Student: The target's only tryptophan lies in the site this binder covers. What surrounds it?

The target is a CopG-like ribbon-helix-helix domain-containing protein from Cyanophyceae: MALTTSTEMSKRTTIVLPDKIFADLEKWADEEGRPTANLAAFLVEQAVRAKYSSEYPKPESRTKD

The starting minibinder has 87 residues: SKSKLEILAEEVIELGKKINDIALDVLAKSDDDDPEVDDILASSAIIVMLAEHLLRKGVDSPSNIETLKISREFLRMLYKKVEAKAQ

Predicted complex (target, then binder):
């Protein structure tokens, strides 16, 4: 029996942003020394992860005094 | 008192939270993927994260103010789209 392992496959998507916002995203990426597409992918990934946060129980807040 | 940059950035962030809440509710009520809602979530997330970045490190400059005003108008458009899908 052959075990099929999924090769990591990325899908390409296009996000359309106003030109000024895109320019500022490029500036931000430059400040961090990373490609703009890398920063954009990171921000999109964070949005995806955040969309499930309200359905999960959150840990109690810890107060340190 | 809050600067113009702070006021605008906070408005963008708050609008993004409203978009996120409605979009997640739309997705939860549907078993199908909705690429338009996914695109709205991704675009609004990038815009909110940029607004937060400007709030933390930005200077109250005409360029940053312009970015936040454009962000606000773009998110208002996205808000209308996701609100229509929730109905």
């Amino acid at each position: 029996m052959a075990l099929t392992t999924s090769t990591e496959m990325s899908k390409r998507t296009t996000i359309v942003l106003p030109d000024k916002i895109f320019a500022d995203l490029e500036k931000w990426a430059d400040e961090e020394g990373r490609p703009t597409a890398n920063l954009a992918a990171f921000l999109v990934e964070q949005a995806v992860r955040a969309k499930y946060s309200s359905e999960y129980p959150k840990p109690e807040s810890r107060t340190k005094d | 008192s809050k600067s113009k940059l702070e006021i605008l950035a906070e408005e963008v962030i708050e609008l993004g939270k409203k978009i996120n809440d409605i979009a997640l509710d739309v997705l939860a009520k549907s078993d199908d993927d909705d690429p338009e809602v996914d695109d709205i979530l991704a675009s609004s997330a990038i815009i909110v994260m940029l607004a937060e970045h400007l709030l933390r490190k930005g200077v109250d400059s005409p360029s940053n103010i312009e970015t936040l005003k454009i962000s606000r108008e773009f998110l208002r458009m996205l808000y209308k789209k996701v609100e229509a899908k929730a109905q």

Tutor: That tryptophan, W28, shares a target helix with K20, I21, D24 and L25. Nearby are the target's T13 to P18 stretch and another helix bearing L43 and V44. The binder meets them mainly with helices 2 and 3. Every structure and binding effect here comes from computation, not measurement.

Student: Binder I47 rests on target L17, and binder L50 on target D24 and W28. What do I47G and L50N do?

Tutor: Predicted binding is sharply reduced, and the model cannot place the binder reliably. Glycine removes a side chain and asparagine makes a nonpolar site polar, so together they probably strip packing from helix 2.

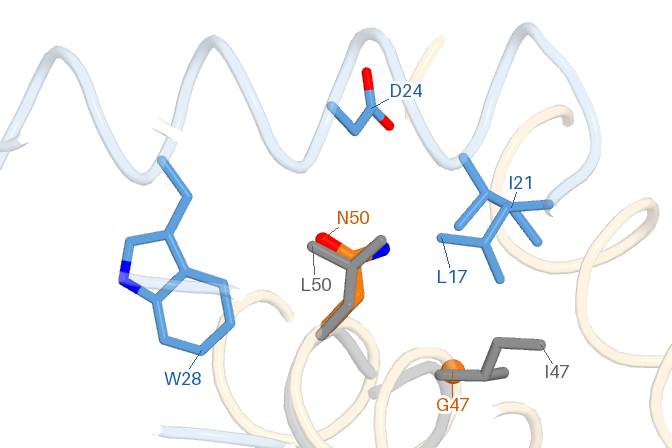
L50N and I47G are overlaid on the parent's pose, with old side chains gray, new ones orange and target L17, I21, D24 and W28 blue. Only one of the repeated predictions is pictured each time, with dashes for its possible hydrogen bonds; some don't hold up in repeat predictions, and the text doesn't count them.

Student: What about L27Q and H53V? Binder L27 has no stable target contact, while H53 leans on target W28.

Tutor: This design is far less likely to bind, by the model, and has no dependable pose. Valine may cover the tryptophan poorly, though glutamine could also disturb the binder's fold.

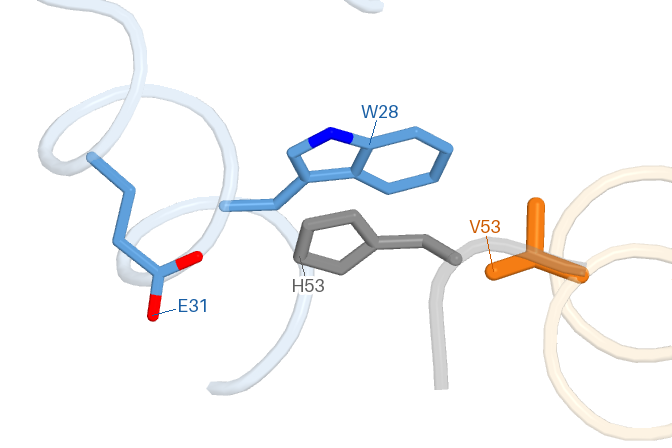
H53V is shown beside target W28 and E31.

Student: Binder D38 makes no lasting contact, and D39 only grazes target T13. How do D38T and D39T fare?

Tutor: Predicted binding is greatly improved, and this design becomes the parent. Binder T39 hydrogen-bonds to the backbone of target T14 and packs against T14 and V16, while binder T38 just brushes target T13. Threonine offers both a hydroxyl and a methyl, which plausibly suits exposed backbone beside a valine. The contacts point to position 39, but neither edit is tested alone.

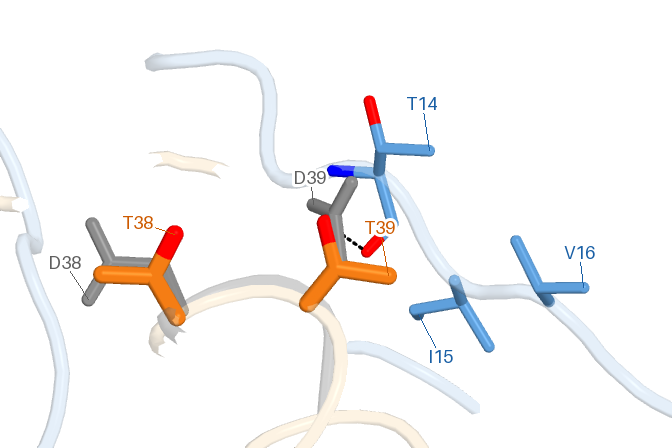
D39T and D38T appear near target T14, I15 and V16, with the old binder overlaid on the new pose.

Student: T39I replaces that threonine, and F74I a ring lying on target V16 and P18. What follows?

Tutor: The predicted effect is strongly negative, with no reliable placement. Isoleucine cannot make threonine's side-chain hydrogen bond or offer phenylalanine's flat face, and either loss could matter.

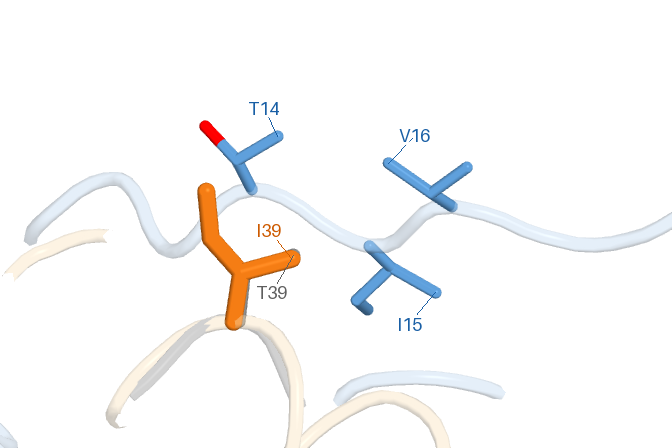
T39I is laid onto the parent's pose beside target T14, I15 and V16.

Student: Binder D21 pairs with target K51, binder S43 hydrogen-bonds to the target's V16 backbone, and binder T67 bonds to target K20 and D24. What of D21E, S43M and T67H?

Tutor: They are predicted to destabilize the complex severely. The binder shifts, none of the new residues holds a contact, and binder T39 loses target T14 and V16. The larger side chains may not fit where short polar ones sit.

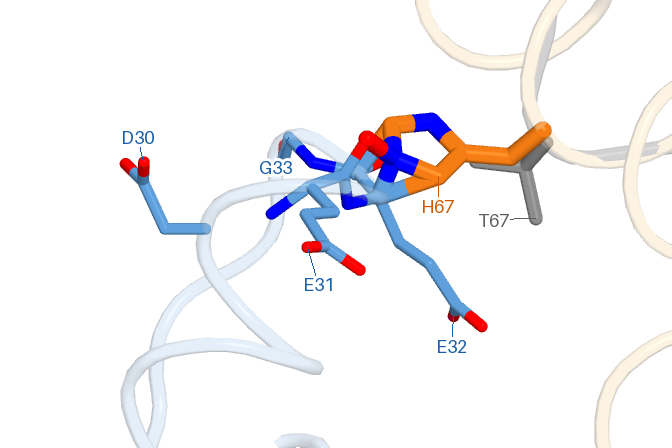
T67H appears with target D30, E31, E32 and G33, with the old binder overlaid on the new pose.

Student: And S63D with F74W? Binder S63 hydrogen-bonds to target K20, and F74 covers target V16 and P18.

Tutor: Predicted binding is essentially unchanged, so the parent stays. Binder D63 forms a salt bridge with target K20 but sits near the like charge of target D24. Binder W74 covers target V16, L17 and P18 and bonds to the V16 backbone. Repulsion may offset the gains.

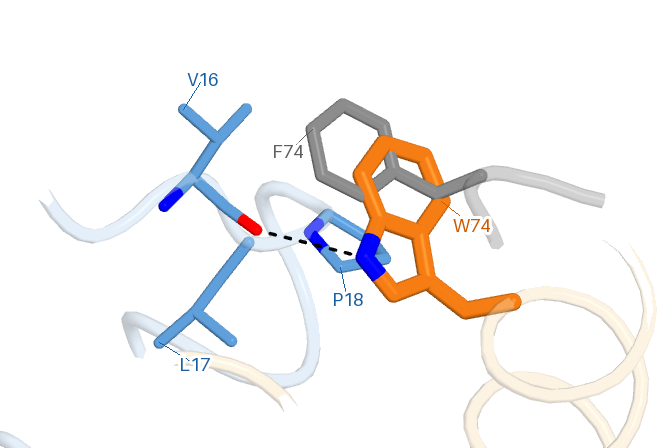
F74W is shown against target V16, L17 and P18.

Student: Binder D33 has no steady partner, A42 skims target T13 to I15 and V44, and I70 lies against target P18, K20 and I21. What do D33F, A42E and I70K give?

Tutor: The combination is computed to be highly unfavorable, and the pose is uncertain. Positions 42 and 70 face largely nonpolar surfaces, where burying a charge is probably costly.

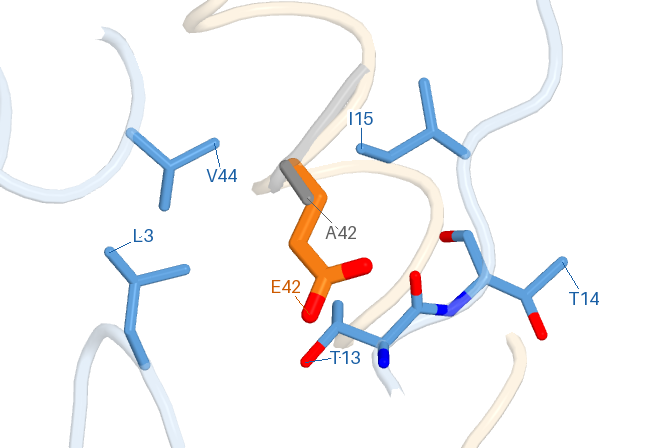
A42E is laid onto the parent's pose among target L3, T13, T14, I15 and V44.

Student: How about L24M and I46F? Binder L24 touches target K51, and I46 nestles among target I15, L25, A40 and V44.

Tutor: Predicted binding falls steeply, and no convincing complex emerges. The hollow around binder position 46 may be too tight for a ring, although methionine's share is unknown.

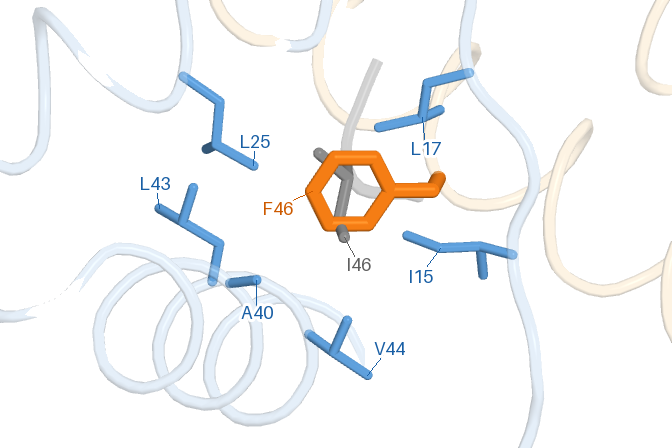
I46F is shown among target I15, L17, L25, A40, L43 and V44.

Student: L50P changes the leucine on target D24 and W28, and S71T a serine just reaching target I21. What happens?

Tutor: The model finds this design much less likely to bind and settles on no pose. Proline lacks the backbone NH that a helix uses, so it probably distorts helix 2 opposite the tryptophan.

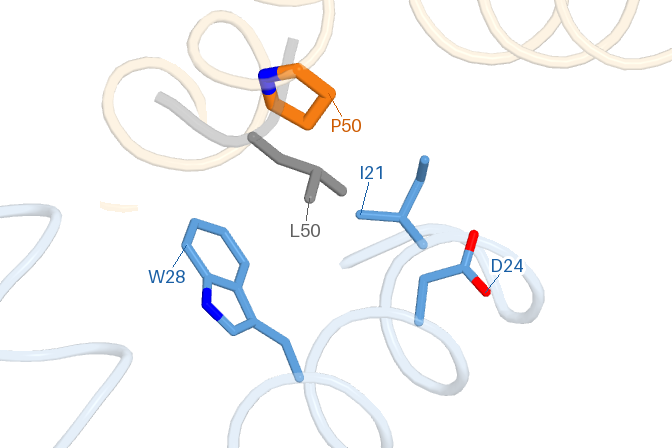
L50P is shown facing target I21, D24 and W28.

Student: What about L27R, away from the contacts, with S43V, at the serine bonded to the target's V16 backbone?

Tutor: The predicted effect is about neutral, and neither edit is kept. Binder R27 finds no partner, V43 trades the hydrogen bond for packing on target I15, and binder T39 loses target T14 and V16. The new packing may compensate, but the contacts do not fully explain the tie.

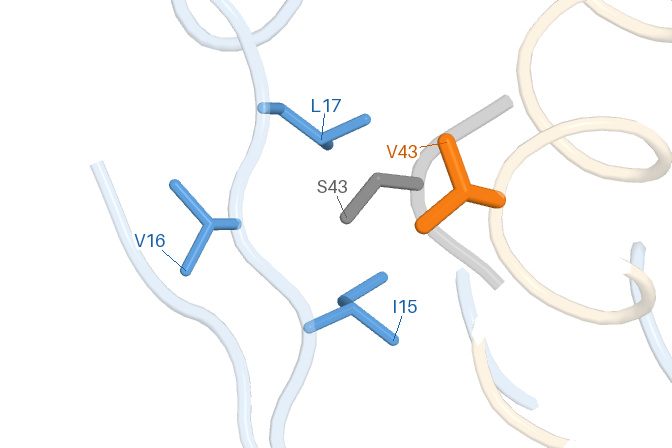
S43V is shown beside target I15, V16 and L17.

Student: Binder L50 and H53 both touch target W28. How do L50F and H53V do together?

Tutor: They are computed to be very unfavorable. Binder F50 reaches target I21, D24, L25 and W28, and V53 still touches W28. Despite some gains elsewhere, binder I46 loses target L25, binder S63 its backbone bond to target K20, and binder T67 its packing on target D24. The ring may crowd its neighbors, but both designs carrying H53V fare badly, so valine is also suspect.

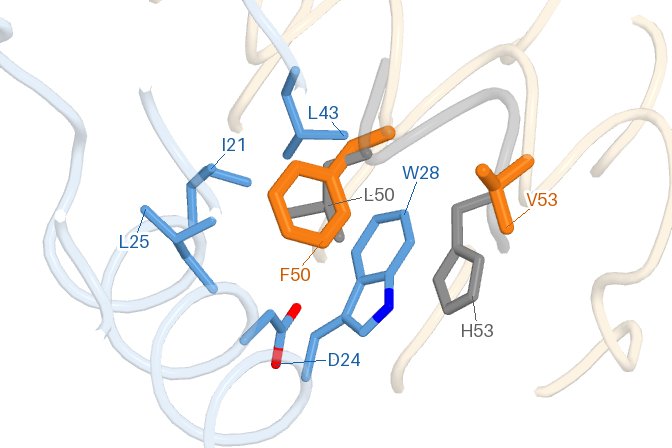
L50F and H53V appear with target I21, D24, L25, W28 and L43.

Student: And L24W with S71V, where the leucine meets target K51 and the serine grazes target I21?

Tutor: Predicted binding is greatly reduced, with no trustworthy pose. Both edits add bulk, so crowding is a possible cause.

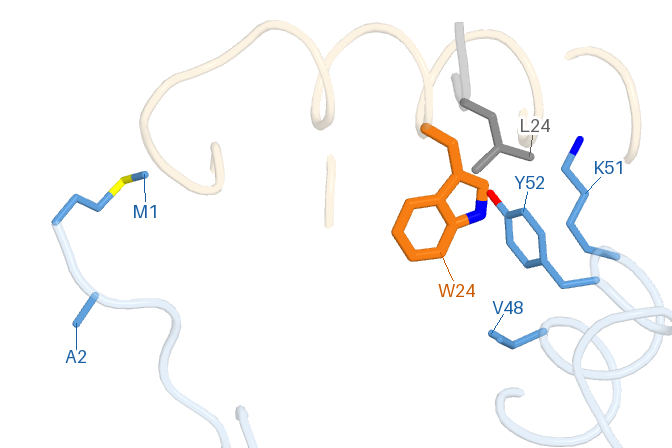
L24W is shown near target V48, K51 and Y52.

Student: Binder M49 lies on target L43 and A47, next to L50 on target D24 and W28. What do M49A and L50M do?

Tutor: They are predicted to stabilize the complex, giving a new parent. Binder A49 keeps target L43, while M50 spreads over target I21, D24, L25 and W28. The binder's S63 backbone bond and T67 packing on target D24 are lost. Trimming one side chain may let its flexible neighbor settle, but the credit cannot be divided.

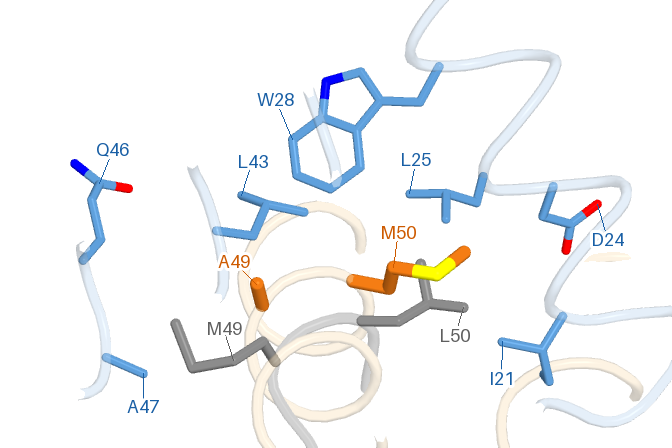
L50M and M49A appear with target I21, D24, L25, W28, L43 and A47.

Student: D21Q alters the salt bridge to target K51, and F74V the ring on target V16 and P18. What is the result?

Tutor: The predicted effect is negative. Binder Q21 merely touches target K51, though binder D25 takes up the salt bridge, and V74 keeps target P18 but loses V16. Since the charge pair is replaced, valine's short reach seems the likelier cause.

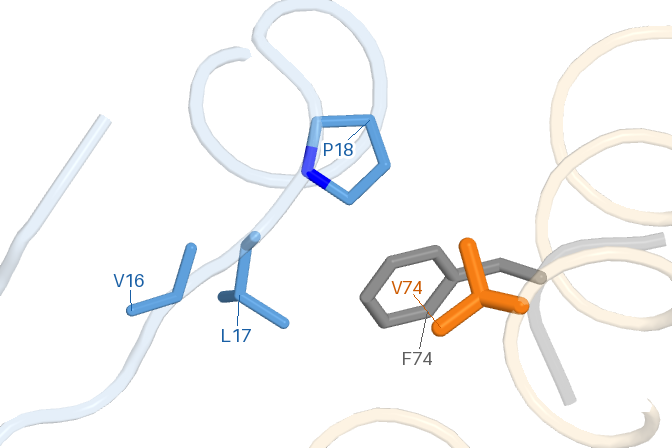
F74V is shown beside target V16, L17 and P18.

Student: What of A42L, I46L and I47A? Binder A42 and I46 share target I15 and V44, I46 also meets target L25, A40 and L43, and I47 touches target L17.

Tutor: By the model, binding is far less likely, and the placement is unreliable. All three stay nonpolar, which suggests that this patch demands shape as well as hydrophobicity.

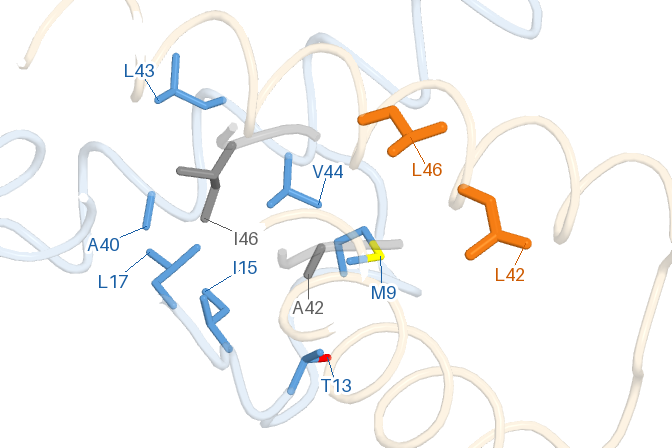
I46L and A42L are laid onto the parent's pose near target I15, L17, A40, L43 and V44.

Student: How do N20I, M50L and R72K fare? Binder N20 and R72 lack steady contacts, while M50 spans target I21, D24, L25 and W28.

Tutor: Predicted binding is improved, and all three edits carry forward. Binder I20 and K72 stay off the target, and L50 returns to just target D24 and W28. Elsewhere, binder A45 gains target V44, binder A49 gains target W28, and binder K57 pairs with target E31. A subtle reseating may be responsible, and methionine at 50 appears dispensable.

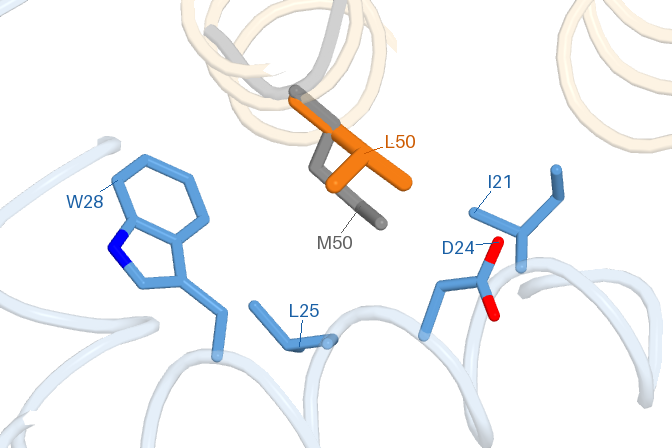
M50L is shown facing target I21, D24, L25 and W28.

Student: Binder S43 bonds to the target's V16 backbone, and T67 to target K20 and D24. What about S43G and T67K?

Tutor: Predicted binding is about the same, so the parent stands. Binder G43 hardly reaches target V16 and L17. Binder K67 and E66 form salt bridges with target D24 and K20 respectively, while the bridge to target E31 is among the contacts lost. Gains and losses plausibly cancel.

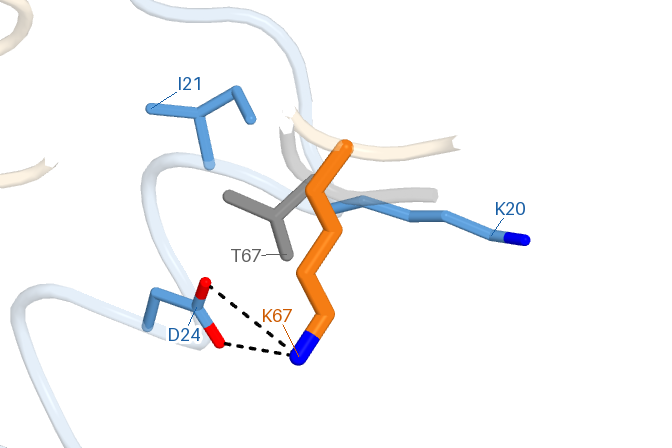
T67K is shown near target K20, I21 and D24.

Student: And T38N with K57Y? Binder T38 brushes target T13, and K57 pairs with target E31.

Tutor: The pair is computed to be roughly neutral and is not kept. Binder N38 grazes target K11 and T13, and Y57 holds no contact. That salt bridge probably contributes little.

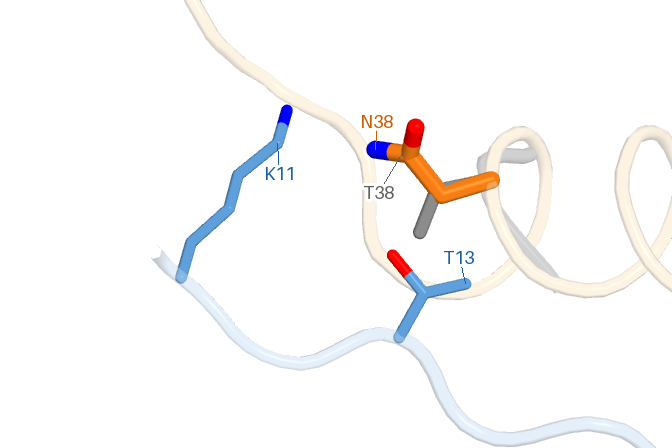
T38N is shown beside target K11 and T13.

Student: Which design is best overall?

Tutor: The one carrying N20I, D38T, D39T, M49A and R72K, whose predicted binding is far better than the start's: SKSKLEILAEEVIELGKKIIDIALDVLAKSDDDDPEVTTILASSAIIVALAEHLLRKGVDSPSNIETLKISKEFLRMLYKKVEAKAQ

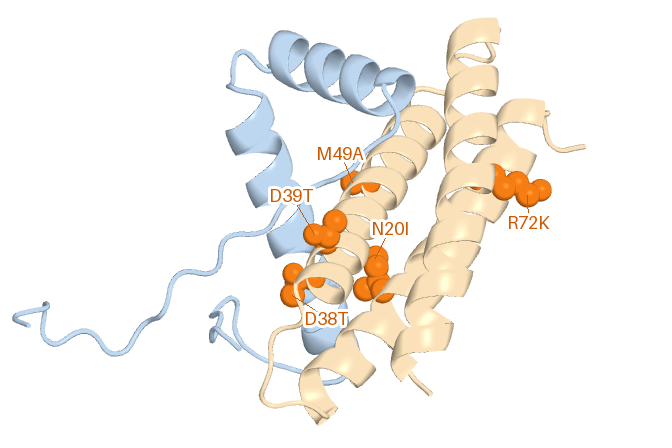
The whole final complex shows the target in pale blue and the binder in pale orange, with side chains that differ from the start as orange spheres.

Student: So what does this target want from a binder?

Tutor: The edits come in groups, so lessons about single positions are inferences. The predictions favor a closely fitted nonpolar face on binder helix 2: small A42 and branched I46 against target I15 and V44, I47 on target L17, and small A49, leucine or methionine at 50, and H53 around target W28. On helix 3, they favor nonpolar I70 and an aromatic residue at 74 over target P18.

Around that core, they favor threonine at binder 39, within reach of the target's T14 backbone, and polar partners at binder 63 and 67 for target K20 and D24. Binder 43 tolerates serine, glycine or valine, and binder 38 and 57 seem permissive. They argue against charges at 42 or 70, extra bulk at 42, 43 or 46, smaller side chains at 47, 53 or 74, and proline within helix 2.